Client: How does a nanobody grip a site that mixes arginines and a glutamate with greasy patches and exposed loop backbone? My target is a bacterial RuvB C-terminal winged helix domain-containing protein.

The target sequence is: MRRCGGDGTITLETARDALEMIQVDSMGLDHIDHKMLDSIIRNFRGGPVGLETIAATIGEESQTIEDVYEPYLLQIGFLQRTPRGRMVTEQAYRHMGIPYPKKQD

The starting nanobody is: QVQLQESGGGLVQAGGSLRLSCAGSGRSLGLSQVAWFRQAPGKEREFVSSIWWLDGDPVYRDSVKGRFTIARDNAANAVYLQMNSLKPEDTAVYYCAAEGVEDSKLYWGQGTQVTVSS

Predicted structure:
């Protein structure tokens, strides 16, 4: 028995299998997005941090981060550009399930 | 232009200590972060530790917390990585890298080999 698309018909099970292979979360973030946000939070205290430093830390090319990943993160407000580099926002901390570092009281 | 030179690597037995140094030439004081990375043969480069140049606030990857200490020495224009309780899995080429404030470029040293024998 064939696993996918028997008689060329797309089944609900086939669609679910394709989505699971993509492995994106509820905001459409994949594992590189998560690695990027997690790394900035854990390794650079949420920023500011430069593009080349992020790239070096997560093992991606700077151009790929800038062209493929950063635009969406900026659009949804998970990342900000500042004169000193990129910063991860409180909204992104909340999405990642990491306590946002706030001043007490 | 900033140039970085690592030193202090070598061969040490498990449980031993080494102190890596990252010395800057070109006398740039416009750095924002200095970071140590390491790369073992056949593995991806990984972040080890970083320090903010201005306030000296350190960060460590989880696997080295409590064993490694990063510190800045303004008089020597250098950053140090004190590595204690070394394990064979710490074996790697260690690179320092520094981020320029004005140009946002990352400057790399040439690397220093650390080998921890069991």

Consultant: It must compensate charged and polar groups for the water they lose while fitting the nonpolar surface. All structures and outcomes here are computed by a structure prediction model, not measured. Numbering runs sequentially along each chain, without an antibody scheme, and mutations are always in the binder.

Client: What about S50T+L106S? In CDR2, S50 hydrogen-bonds to the backbone of target N43. In CDR3, L106 packs against target E52 and bonds to it through its own backbone.

Consultant: This candidate is less likely to bind, by the model, and has no reliable pose. Serine may cover E52 poorly, or threonine's extra methyl may crowd its neighbors.

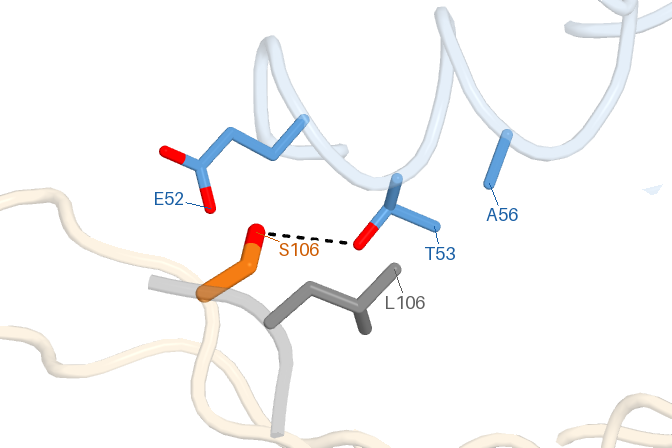
L106S near target E52, T53 and A56, with the old side chain gray, the new one orange and target residues blue. Dashes in these pictures mark polar contacts in a single prediction; the text counts only contacts that most of the models share.

Client: And P58E+L106I? The backbone of CDR2's P58 hydrogen-bonds to target R45, and L106 lies against target E52.

Consultant: It is expected to be a weaker binder than the start. Its placement is uncertain, so I can only suggest that isoleucine's branching or the added charge fits poorly.

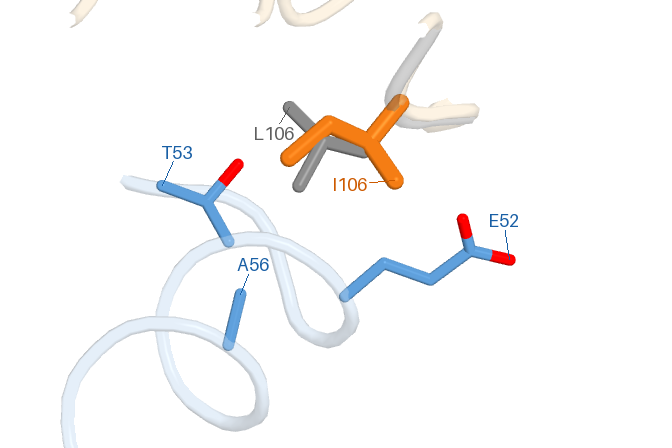
L106I near target E52, T53 and A56, overlaid on the earlier design's pose.

Client: Does D57Y+P58E+L106F differ? It changes those same positions plus D57, which rests against target R45.

Consultant: The model makes it far less likely to bind, with no dependable pose. Two aromatic rings may be too bulky, and tyrosine removes a negative charge beside an arginine.

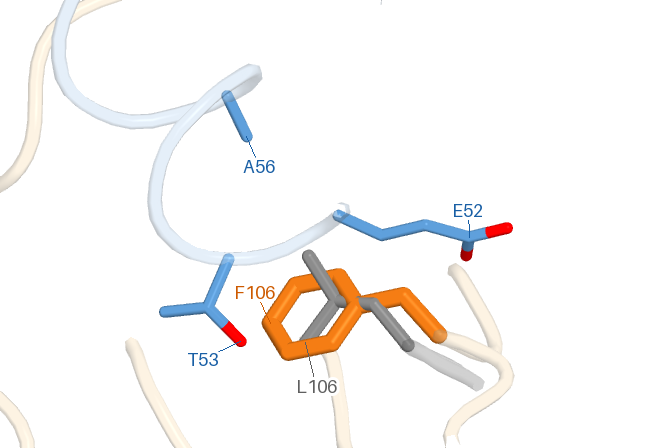
L106F with target E52, T53 and A56.

Client: Take P58T+V59I+K105R. P58 bonds to target R45, V59 packs against target N43 and R45, and K105 grazes target E52.

Consultant: Predicted binding is essentially unchanged, so we keep the start. R105 forms a salt bridge with target E52 and I59 also reaches target F44, but T58 loses the backbone bond. Gains and losses may cancel.

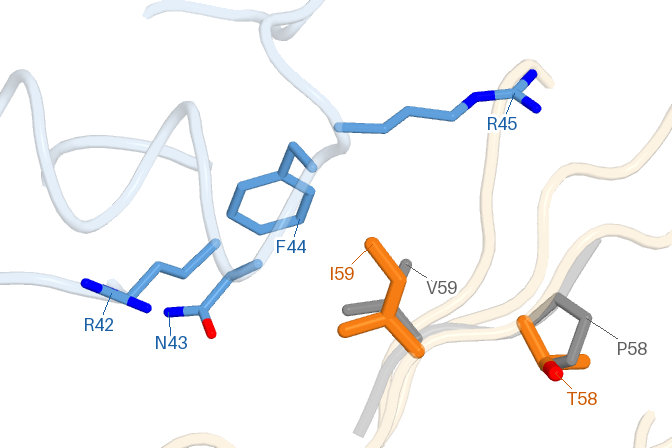
V59I and P58T with target R42, N43, F44 and R45.

Client: What of S28G+Q33E+L54D? In CDR1, Q33 hydrogen-bonds to the backbone of target P48. Neither S28 nor CDR2's L54 makes steady contact.

Consultant: This is expected to be a stronger binder, and becomes the best design so far. E33 hydrogen-bonds to target T53 and the backbone of target G50, a bond that binder E99 gives up. D54 and the existing D55 both form salt bridges with target R84, while V59 shifts onto target F44 and G28 stays clear. The new carboxylates plausibly suit these hydrogen-bond donors, though their contributions aren't separated.

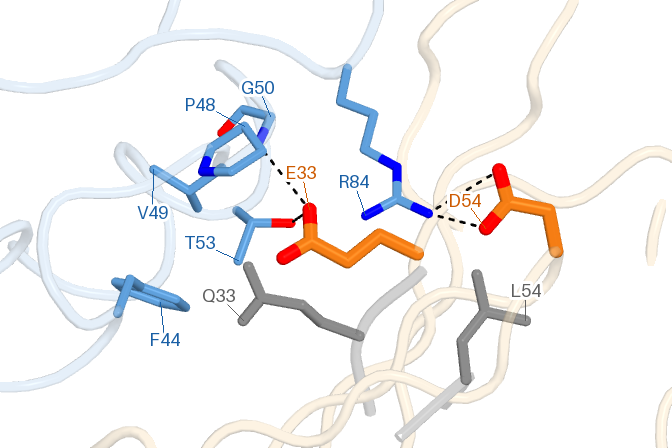
Q33E and L54D with target F44, P48, V49, G50, T53 and R84.

Client: Building on that, what about D55A+S104R+L106I? D55 pairs with target R84, while S104 brushes target E52 and L106 packs against it.

Consultant: It is much less likely to bind, by the model, and no convincing pose emerges. Alanine cannot keep the salt bridge, although either CDR3 mutation could share the blame.

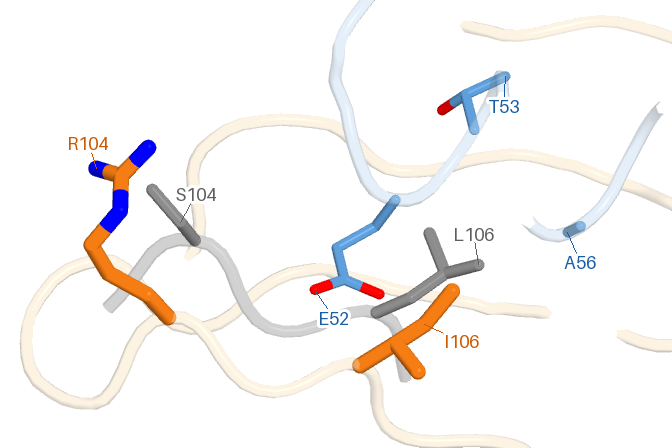
L106I and S104R with target E52, T53 and A56.

Client: And S32A+P58A? S32, in CDR1, has no lasting contact, and P58 has its backbone bond to target R45.

Consultant: The prediction is a much stronger binder, so both mutations enter the best design so far. A58 keeps that bond, A32 stays off the target, and V59 regains its packing against target N43 and R45. Removing proline's ring may let the backbone settle, but these modest contact changes don't fully explain the gain.

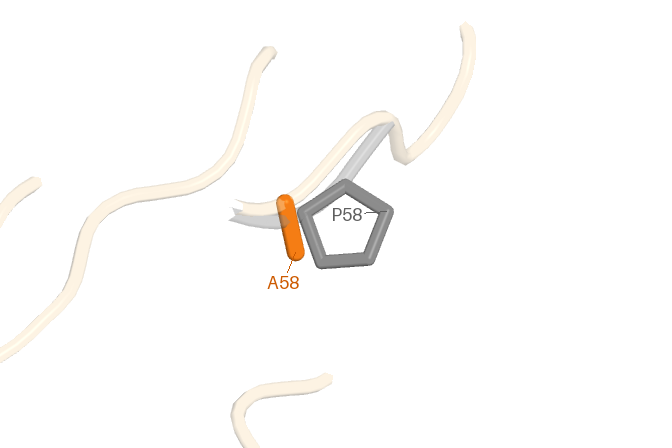
P58A, with no target residue close enough to draw.

Client: How does D54E+D57T+S104Y fare? D54 bridges to target R84, D57 now bridges to target R45, and S104 skims target E52.

Consultant: It is far less likely to bind in the model, which cannot place it with confidence. Threonine gives up a charge pair, glutamate may overreach, and tyrosine adds bulk. Any of these could matter.

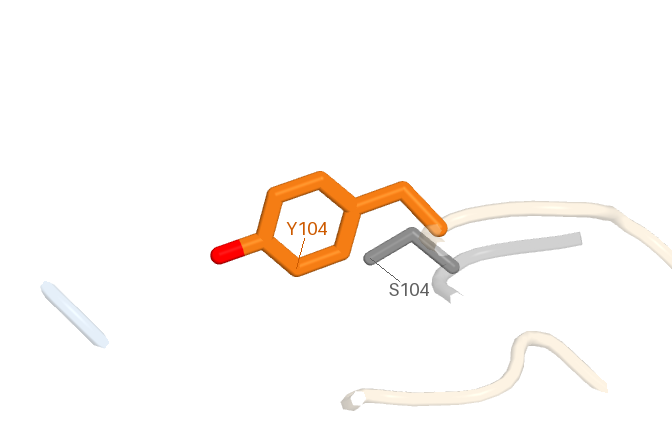
S104Y, with no target residue within drawing range.

Client: Suppose we restore two starting residues with E33Q+D54L. E33 bonds to target G50 and T53, and D54 pairs with target R84.

Consultant: Expect a much weaker binder. Q33 and L54 only brush the target, although binder E99 picks up a bond to target T53. Losing the carboxylates' interactions is the likely cost.

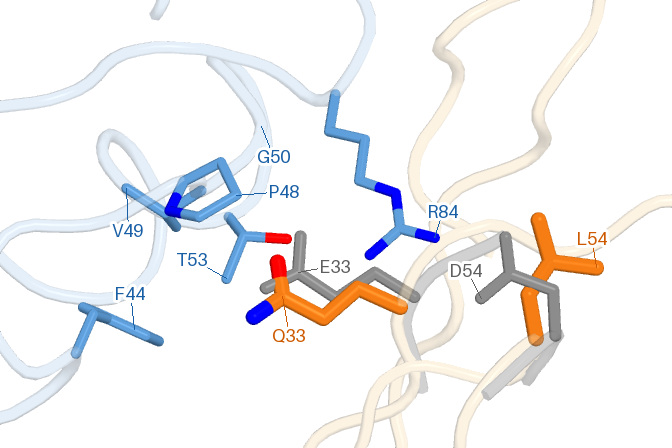
E33Q and D54L with target F44, P48, V49, G50, T53 and R84.

Client: What about D57N+S104L? D57 has its salt bridge to target R45, and S104 hardly reaches target E52.

Consultant: The model rates it less likely to bind. N57 makes no steady contact, A58 loses its backbone bond, and the binder's K65 sits near the similarly charged target R45. L104 remains peripheral. Asparagine is about aspartate's size, which suggests that the charge matters.

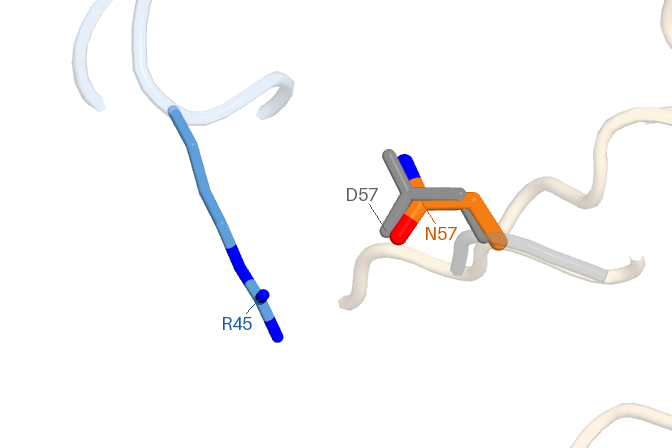
D57N with target R45.

Client: And W52Y+L106T? W52, in CDR2, lies against target R84, and L106 against target E52.

Consultant: A far weaker binder is expected, without a trustworthy pose. Both replacements are smaller and more polar, so they may cover those long charged side chains less well.

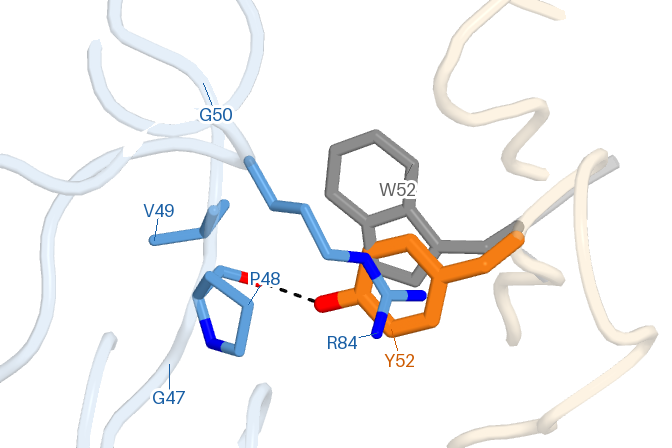
W52Y with target G47, P48, V49, G50 and R84.

Client: Consider S50G+D57L. S50 now only grazes target F44, while D57 pairs with target R45.

Consultant: Binding becomes much less likely, by the model, and the pose is unresolved. Leucine cannot balance arginine's charge, which fits the other replacements of D57, though glycine could also loosen its strand.

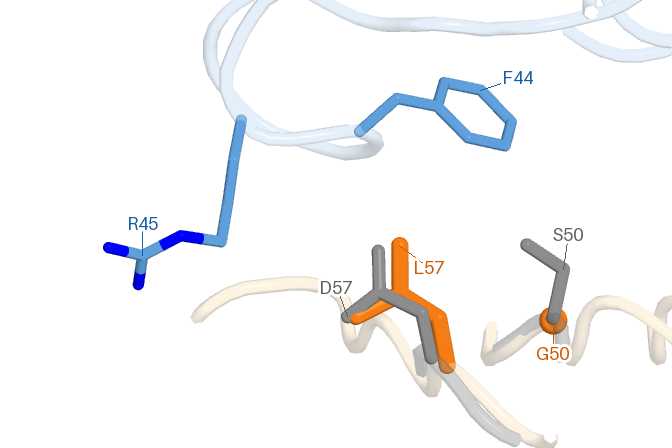
D57L and S50G with target F44 and R45.

Client: What happens with E33Q+S104G? E33 holds target G50 and T53, and S104 is at the edge of target E52.

Consultant: It is about as likely to bind, by the model, so neither mutation is kept. Q33 loses its hold and G104 stays marginal, but binder E99 bonds to target T53 and W52 packs against target P48, perhaps compensating. This points to D54L as the larger cost in E33Q+D54L, unless S104G masks a loss here.

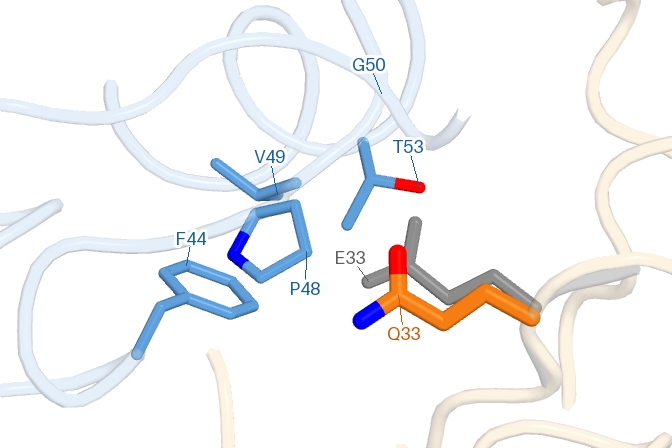
E33Q with target F44, P48, V49, G50 and T53.

Client: And E33K+D55E+L106G? Those residues engage target G50 and T53, target R84, and target E52, respectively.

Consultant: The expectation is a much weaker binder with no settled pose. Lysine cannot accept glutamate's hydrogen bonds, glycine removes packing, and a longer acid may miss R84. Their effects can't be disentangled.

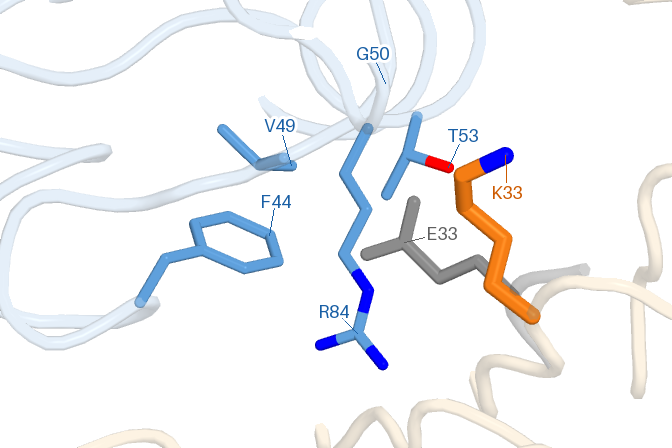
E33K near target F44, V49, G50, T53 and R84, overlaid on the earlier design's pose.

Client: What about G100L+S104G, both in CDR3? G100 has no steady contact, and S104 just brushes target E52.

Consultant: This candidate is more likely to bind, by the model, and becomes the best design so far. Neither new residue gains contact, yet binder L31 now packs against target R84, E33 against target V49, and E99 against target G50. The effect looks indirect, perhaps a reshaping of CDR3.

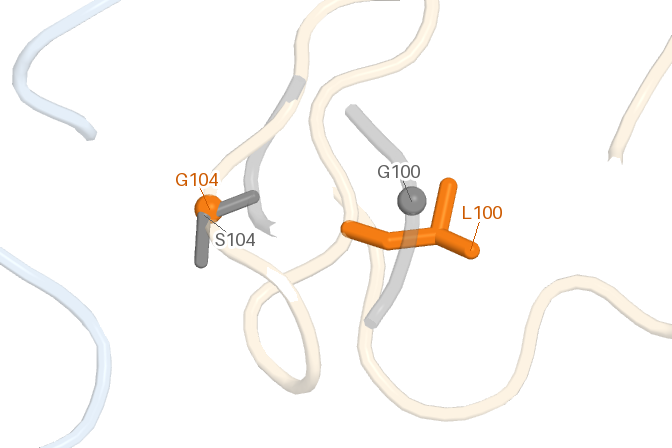
S104G and G100L, with no target residue near enough to draw.

Client: And L31M+G104S? L31 rests on target R84, and G104 scarcely meets target E52.

Consultant: Expected binding holds level, and neither mutation is carried forward. M31 only grazes R84, and S104 stays marginal. That hints that G100L drove the preceding gain, without isolating it.

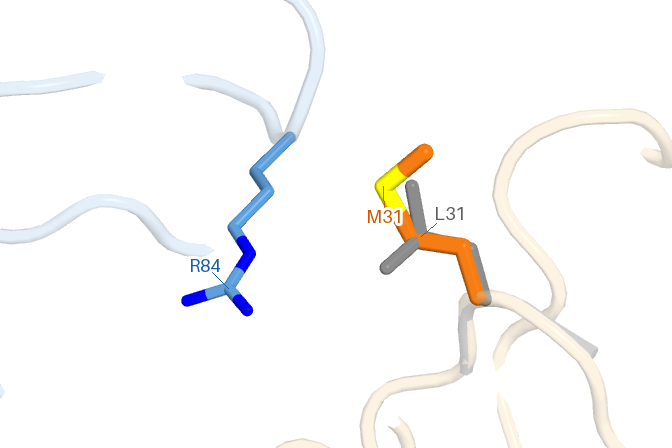
L31M with target R84.

Client: Which design comes out best overall?

Consultant: The one carrying S28G+S32A+Q33E+L54D+P58A+G100L+S104G. It is expected to be a far stronger binder than the start, and its interface is confidently predicted.

Its sequence is: QVQLQESGGGLVQAGGSLRLSCAGSGRGLGLAEVAWFRQAPGKEREFVSSIWWDDGDAVYRDSVKGRFTIARDNAANAVYLQMNSLKPEDTAVYYCAAELVEDGKLYWGQGTQVTVSS

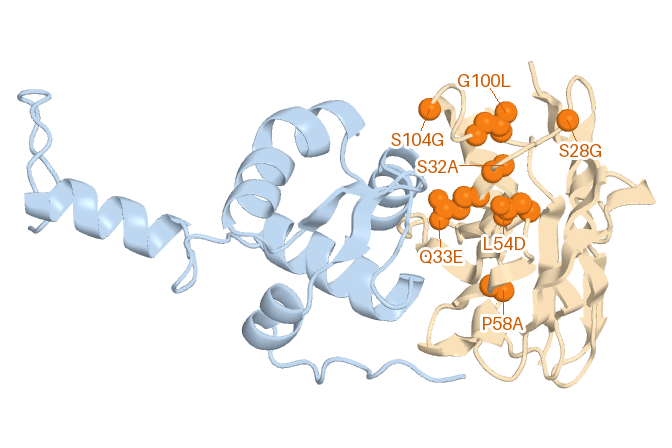
The final complex, with the target pale blue, the binder pale orange and side chains that differ from the start as orange spheres.

Client: So what does this target want from a binder?

Consultant: The predictions favor aspartates facing its arginines: D54 and D55 at target R84, with W52 packed alongside, and D57 at target R45. They favor alanine at binder position 58, keeping the backbone bond to R45. Hydrogen-bond acceptors, here E33 and E99, meet target T53 and the backbone from G50 onward, though glutamine at 33 can be tolerated.

Nonpolar side chains complete the modelled interface. V59 and framework F47 cover target N43 and F44, framework F37 and W108 meet target A56, and L106 lies against target E52. Positions away from the contacts, such as 32 and 100, may help indirectly.

The predictions argue against removing those aspartates or replacing W52 or L106. Every such candidate fares worse, though each carries other mutations too. Extra contacts alone, even a salt bridge to target E52, need not improve predicted binding.